The target is an AAA domain-containing protein from Bacillota, and the sequence used here may represent a single domain of it.

Target sequence: MPVKIKVICGFPGSGKTSYIKEHINFKRDIVYDYDELANTISLMPRHTENKGIHPYLSDILKNMIKRAKNDKKIDCFWIIRTVPDQMFVNLLNGFDVEYFFINKTVFECLEQIQSDPNRKDSDKNWYSLLMGLQSELMKGAFEICQFIN

Starting sequence of the 92-residue minibinder: MSKLKKDLIDVIKKVIKDVEEGKADTDIKKGVYKLEYAGMNYIEFLKKNGKSDVDIIDKMKFVLKLAKKRNDPKLLKALKEIIEELEKEEDD

The predicted pose of the binder on its target:
């Protein structure tokens, strides 16, 4: 059976990783989570920036997609993606892909971020980032997504 | 009435109409995101003009919770109350 791809989108603080953990089959599924991989290959603190690793993480994603094409042992490939732009969608041509958006608002995500020490104490301007992503939602960036709880 | 205030009122009215017409959960939630966007823009306007934004933030959080639970009777009541307050205020 071909690998099924599930793309999980949502605002920062919406619970994308938690959603995957609730539904993943640890024996038969794989996950691409940029933030977790970035931490793993660089030992950097979560939600910090190291521009030098972006090409390495991009190559990891492309290689996972390439291997998944002919894989028969993996059932589901979960991908966390902030915005499923057309370039990303084109990378997945030929797969059975479902796109999801975690149905959390800016206010809900801000509340979750305030309760997370790794995000609350970072130098990142979460309000500005979330408003930018909401503007992308208003422009139709997530139209391909099924909205989920 | 400012443009941002009018836009917020218009989006609130659209959400009320969609709820009353029995639109699907996904349609209502997209309308609520539009409502949040319009509300956040109005909040920013209030901040830039040195006006209190606490009341509208609390009202926005409340209606978003009601929409998520699909408590439509309370949601409609809360949305209509927000319109009344917005139309009553003069903020140039």
């Amino acid at each position: 059976m071909p690998v099924k791809i599930k793309v999980i989108c949502g605002f920062p603080g919406s619970g994308k990783t938690s959603y995957i953990k609730e539904h993943i089959n640890f024996k038969r599924d794989i996950v691409y989570d940029y933030d977790e991989l970035a931490n793993t290959i660089s030992l950097m603190p979560r939600h910090t920036e190291n521009k030098g690793i972006h090409p390495y993480l991009s190559d990891i994603l492309k290689n996972m997609i390439k291997r998944a094409k002919n894989d028969k042992k993996i059932d589901c490939f979960w991908i966390i993606r902030t915005v499923p732009d057309q370039m990303f969608v084109n990378l997945l041509n030929g797969f059975d892909v479902e796109y999801f958006f975690i149905n959390k608002t800016v206010f809900e995500c801000l509340e979750q971020i305030q309760s997370d020490p790794n995000r609350k104490d970072s130098d990142k301007n979460w309000y500005s980032l979330l408003m930018g992503l909401q503007s992308e939602l208003m422009k139709g960036a997530f139209e391909i997504c099924q909205f989920i709880n | 009435m400012s443009k941002l205030k009018k836009d917020l009122i218009d989006v609130i009215k659209k959400v009320i109409k969609d709820v009353e017409e029995g639109k699907a959960d996904t349609d209502i939630k997209k309308g609520v995101y539009k409502l949040e966007y319009a509300g956040m823009n109005y909040i920013e306007f209030l901040k830039k003009n040195g006006k209190s934004d606490v009341d509208i933030i609390d009202k926005m959080k409340f209606v978003l919770k009601l929409a998520k639970k699909r408590n439509d009777p309370k949601l409609l009541k809360a949305l209509k109350e927000i319109i009344e307050e917005l139309e009553k205020e003069e903020d140039d």

The site on the target combines a loop (Asn103 to Thr105), the helix that follows it (Val106 to Glu111), and a helical face running from Tyr127 to Met138, with Phe11, Phe101, Phe147 and Asn149 nearby. The binder meets it with its second and third helices. Below, residues numbered 29 to 68 are always the binder's, and all others are the target's. All structures are computed rather than measured, and every statement about binding is a prediction drawn from a modelled interface. Each design is built on, and compared with, the best one so far, called the incumbent.

The first swap is Y37G, which on this prediction would make binding weaker. Tyr37, on the second helix, lies against the target's Gln134, Ser135 and Met138. Glycine offers no side chain to cover that surface and tends to destabilise helices, but the variant cannot be placed reliably, so either explanation is tentative.

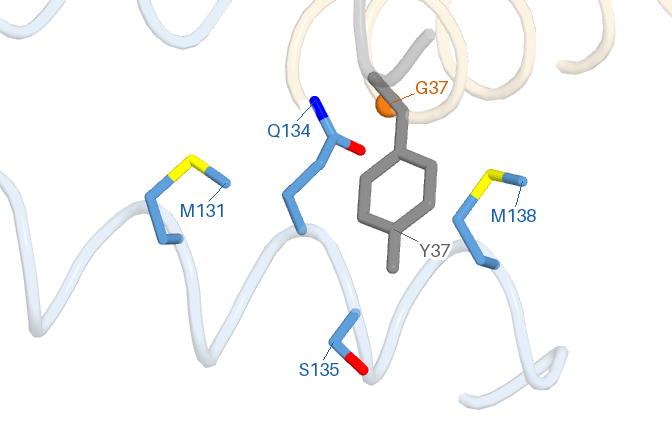
Y37G beside target Met131, Gln134, Ser135 and Met138, with the old side chain gray, the new residue orange and the target's residues blue. These views use one predicted model apiece and draw its polar contacts as dashes; the text follows the consensus of the predictions, so the two can differ.

With E36D in place, predicted binding rises sharply. Like the glutamate, Asp36 hydrogen-bonds to Gln134 and to the backbone of Val106 and Phe107, where a target helix begins and exposed amide groups welcome a negative charge. It no longer rests against Phe107, but Ile43 and Ile57 now do, and Lys29 reaches Phe147. The shorter side chain probably lets the binder settle closer. This design becomes the incumbent.

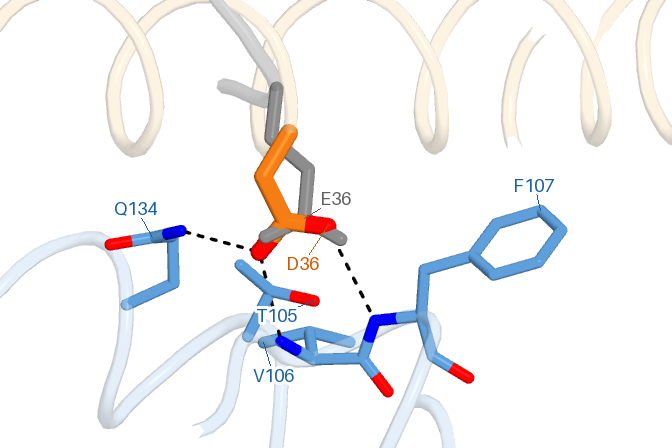
E36D with target Thr105, Val106, Phe107 and Gln134.

The variant carrying I57Q and K68R, both on the third helix, may well bind far less tightly than the incumbent. Polar Gln57 only grazes the Phe107 ring that isoleucine covered. Arg68 keeps the salt bridge to Glu108 but loses lysine's hydrogen bond to the Asn103 backbone. This design cannot apportion the loss between them.

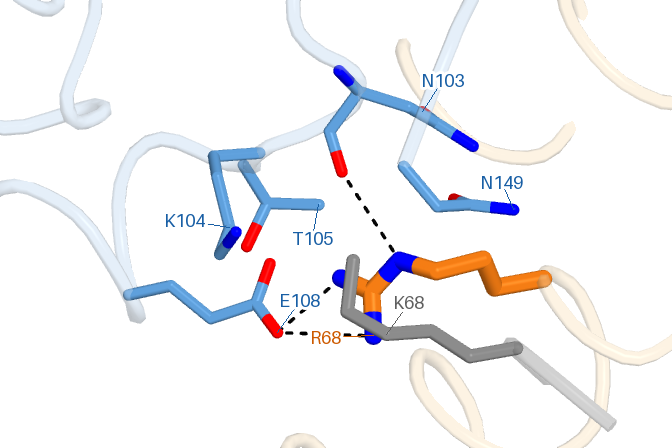
K68R with target Asn103, Lys104, Thr105, Glu108 and Asn149.

Y33I can be thought of as a large downgrade to predicted binding. Tyr33 nestles among Phe11, Phe101, Lys104, Thr105, Leu137 and Phe147, and hydrogen-bonds to Asn103 and the Lys104 backbone. Isoleucine retains only the Phe147 contact and a main-chain bond to Gln134. The pocket appears to need the ring's reach and a polar tip.

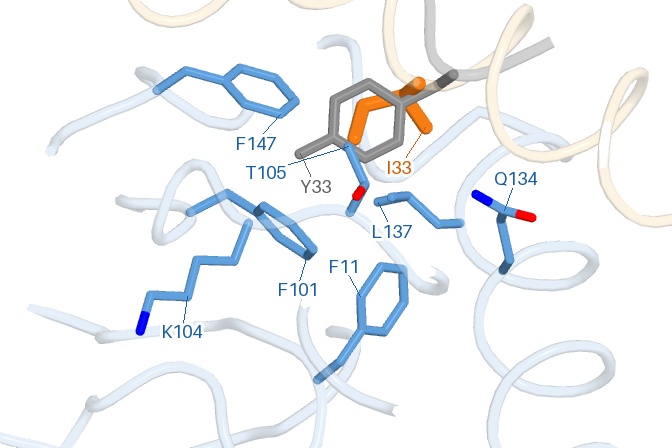
Y33I with target Phe11, Phe101, Lys104, Thr105, Gln134, Leu137 and Phe147.

M40A, in the binder's second helix, is predicted to disfavor binding. Methionine spans Val106, Phe107, Tyr127 and Met131, whereas alanine falls short of Tyr127 and presumably fills this hydrophobic patch less well. Asn41 picks up contacts with Tyr127 and Met131, but Tyr33 loses its hydrogen bonds to the target loop.

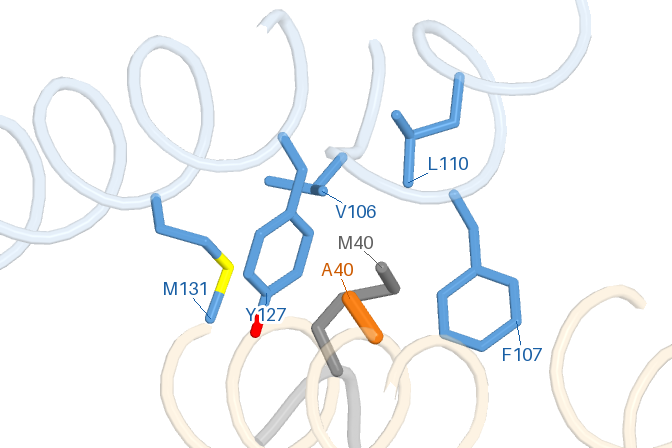
M40A with target Val106, Phe107, Leu110, Tyr127 and Met131.

Were the binder to take on K68H, the expected result would be a loss of binding. Histidine preserves the bond to the Asn103 backbone, but being mostly uncharged it replaces the Glu108 salt bridge with a hydrogen bond. Ile43, Ile57 and Met60 also leave Phe107, suggesting that the shorter residue shifts the binder's seating.

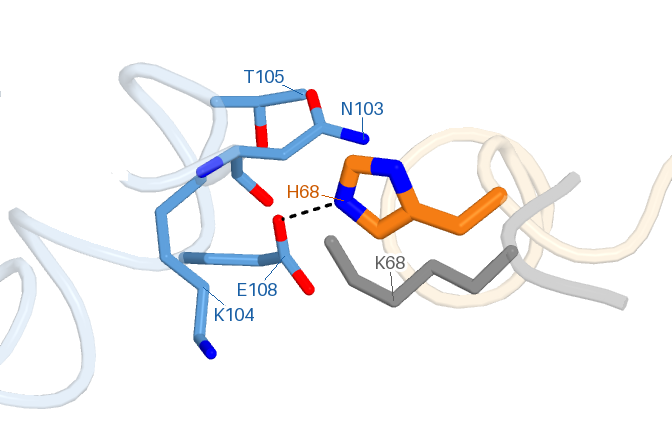
K68H with target Asn103, Lys104, Thr105 and Glu108.

Y37M would, on this prediction, leave binding about the same. Methionine still lies on Met131 and Gln134, and Tyr33 takes over the contact with Met138, although it gives up Phe101 and its bond to Asn103. A sizeable nonpolar side chain seems sufficient here. With no clear gain, the incumbent stays.

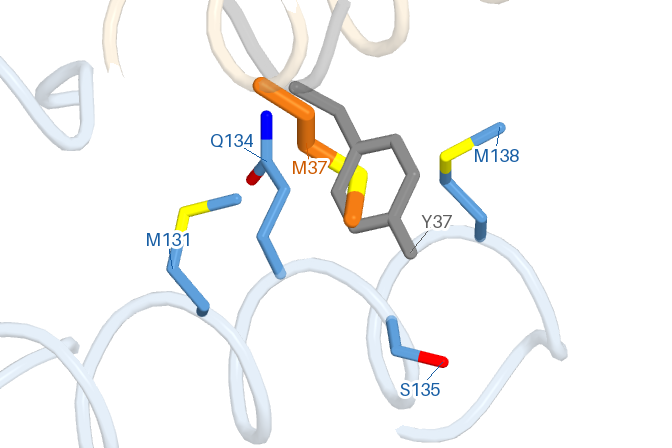
Y37M with target Met131, Gln134, Ser135 and Met138.

With N41R in place, modelled binding rises. Asn41 scarcely reaches Tyr127 and Met131, whereas the longer arginine lies against Met131, plausibly through its aliphatic stem. Met40 loses Tyr127, and Ile43 and Ile57 lose Phe107, so the contacts explain the gain only in part. The new incumbent carries E36D and N41R.

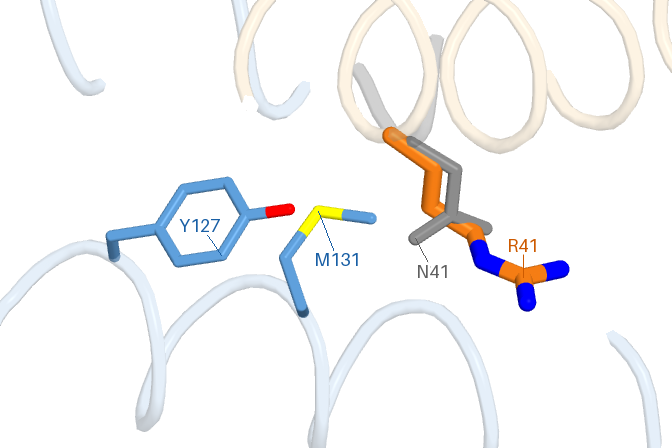
N41R with target Tyr127 and Met131.

Taken together, K61R and K68R may well make the binder hold the target far less tightly. Arg61 stays on Phe107 and adds a salt bridge to Glu111. Arg68 still pairs with Glu108, but loses the Asn103 backbone bond and brings its positive charge close to Lys104. Tyr33 also loses its bonds to that loop. The contacts cast suspicion on position 68 without isolating it.

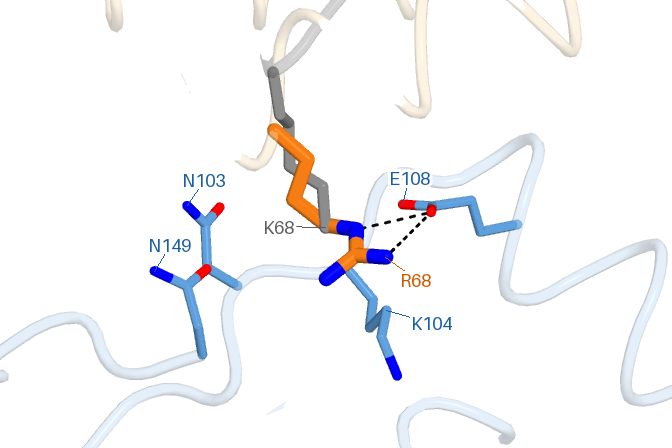
K68R with target Asn103, Lys104, Glu108 and Asn149.

D36N amounts to a severe downgrade in computed binding. Asparagine is about the size of aspartate but lacks its charge, and it replaces one accepting oxygen with a donor group, a poor match for the backbone amides of Val106 and Phe107. This remains an inference, since no dependable bound arrangement emerges.

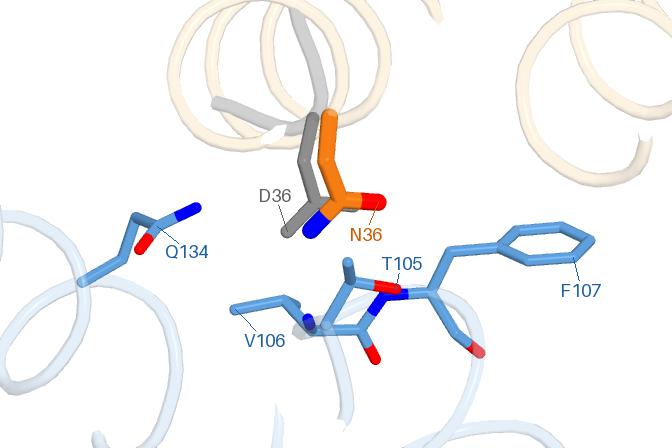
D36N laid onto the earlier design's pose, with target Thr105, Val106, Phe107 and Gln134.

The pair K29Y and R41M has a roughly neutral influence on predicted binding. Tyr29 rests on Phe147, which the lysine only brushes in the incumbent, and Met41 covers Met131 as arginine did. This fits the idea that length matters more than charge at position 41, though the swaps could be offsetting each other. Neither is kept.

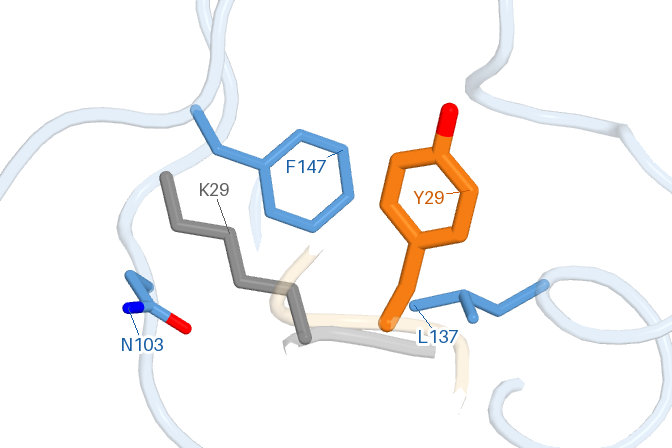
K29Y with target Asn103, Leu137 and Phe147.

Were the binder to adopt K68R alone, the predicted result would be a large loss of binding. Again the Glu108 salt bridge survives, the Asn103 backbone bond disappears, and the arginine approaches the like charge of Lys104. This swap could therefore account for both earlier designs that contained it. Lysine seems suited because it supplies both the backbone bond and the salt bridge, which neither arginine nor histidine manages.

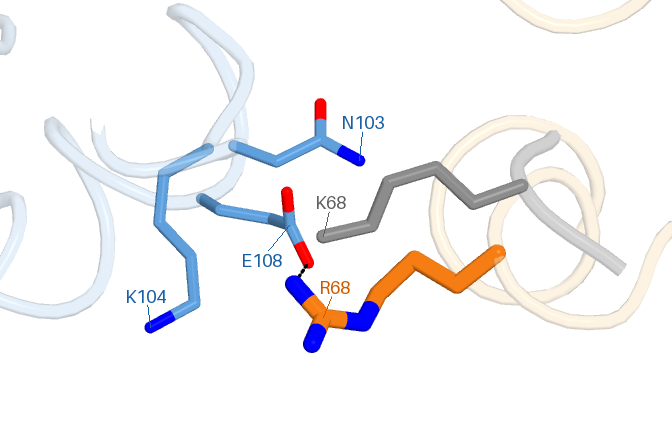
K68R with target Asn103, Lys104 and Glu108.

On this prediction, Y37R would make binding much weaker. Arginine forms hydrogen bonds to Gln134, Ser135 and the Met131 backbone, yet Tyr33 loses Phe101 and its bonds to Asn103 and Lys104. Since methionine was tolerated here, the likely problem is a charged group on a partly nonpolar face, together with the disturbance to Tyr33.

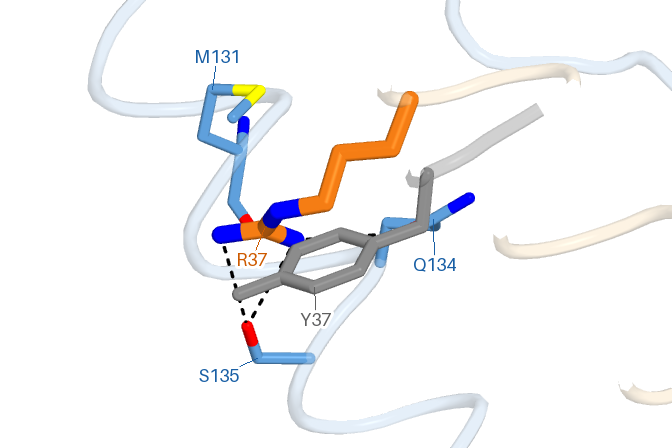
Y37R with target Met131, Gln134 and Ser135.

With E44M and L64Y in place, predicted binding falls. Met44 touches Tyr127 as the glutamate did, while Tyr64 extends from Phe107 to Thr105 and Glu108. The added contacts do not explain the decline, and neither swap can be singled out.

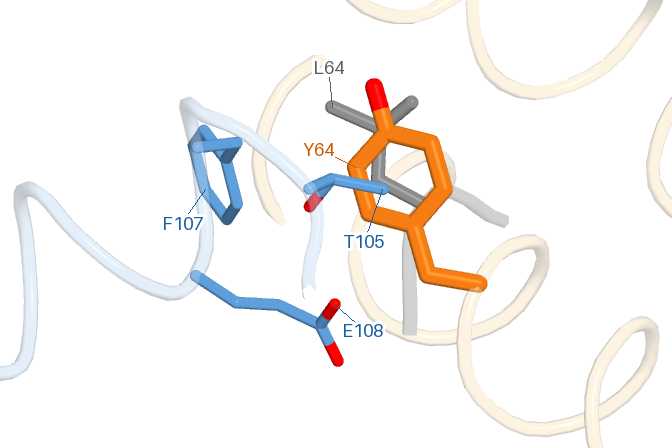
L64Y with target Thr105, Phe107 and Glu108, the old binder laid onto the new pose.

Taken alone, the K34T variant may well bind far less tightly than the incumbent. The long stem of Lys34 lies on Met138, which threonine hardly reaches, and Lys61 leaves Phe107 as Ile43 and Met60 move onto it. Threonine's weak preference for helices may contribute, as these modest changes scarcely account for so large a drop.

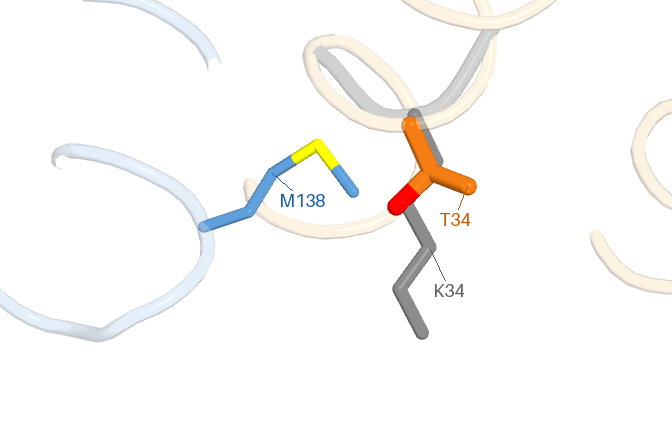
K34T with target Met138.

K61R with L64F can be regarded as an upgrade to predicted binding. Arg61 keeps its place on Phe107 and gains a salt bridge to Glu111. Phe64 spreads across Thr105, Phe107 and Glu108, where leucine met only Phe107, and unlike tyrosine it has no hydroxyl to accommodate. Both changes are chemically reasonable, but neither is tested alone, so the credit belongs to the pair, and both are kept.

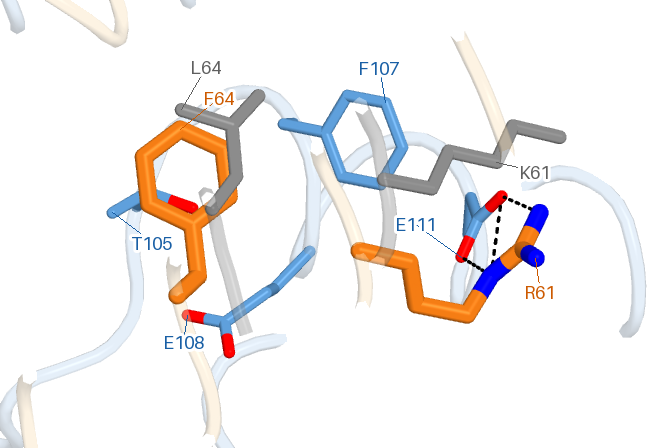
L64F and K61R with target Thr105, Phe107, Glu108 and Glu111, the old binder laid onto the new pose.

This design, carrying E36D, N41R, K61R and L64F, is the best overall. It is predicted to bind far better than the starting sequence, with a confidently modelled interface.

Final sequence: MSKLKKDLIDVIKKVIKDVEEGKADTDIKKGVYKLDYAGMRYIEFLKKNGKSDVDIIDKMRFVFKLAKKRNDPKLLKALKEIIEELEKEEDD

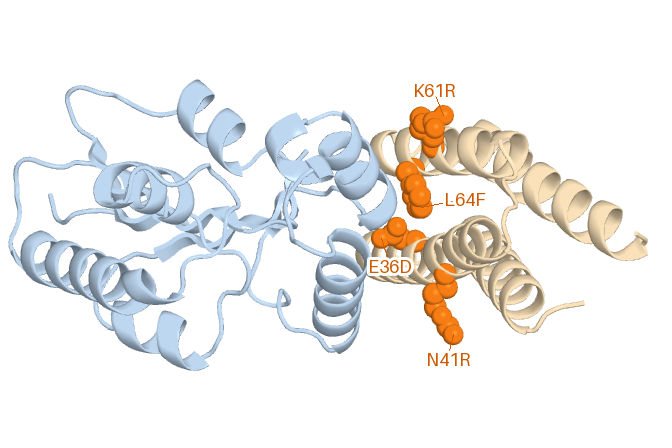
The whole final complex, with the target pale blue, the binder pale orange and the side chains that differ from the start as orange spheres.

For this target, the predictions favor a binder anchored by Tyr33 in the pocket beside the Asn103 loop, by a short, charged Asp36 at the backbone of Val106 and Phe107, and by Lys68 linking Asn103 to Glu108. The face around Met131 and Met138 prefers substantial side chains with nonpolar surface: tyrosine or methionine at position 37, methionine at 40, and long residues at 34 and 41. The target's Phe107 is covered by Ile43, Ile57 and Met60, along with the jointly favored Phe64 and Arg61, the latter also pairing with Glu111. The predictions argue against shortening positions 33, 34, 37 or 40, neutralising or lengthening Asp36, placing arginine at 37, and replacing Lys68, even with a residue of the same charge.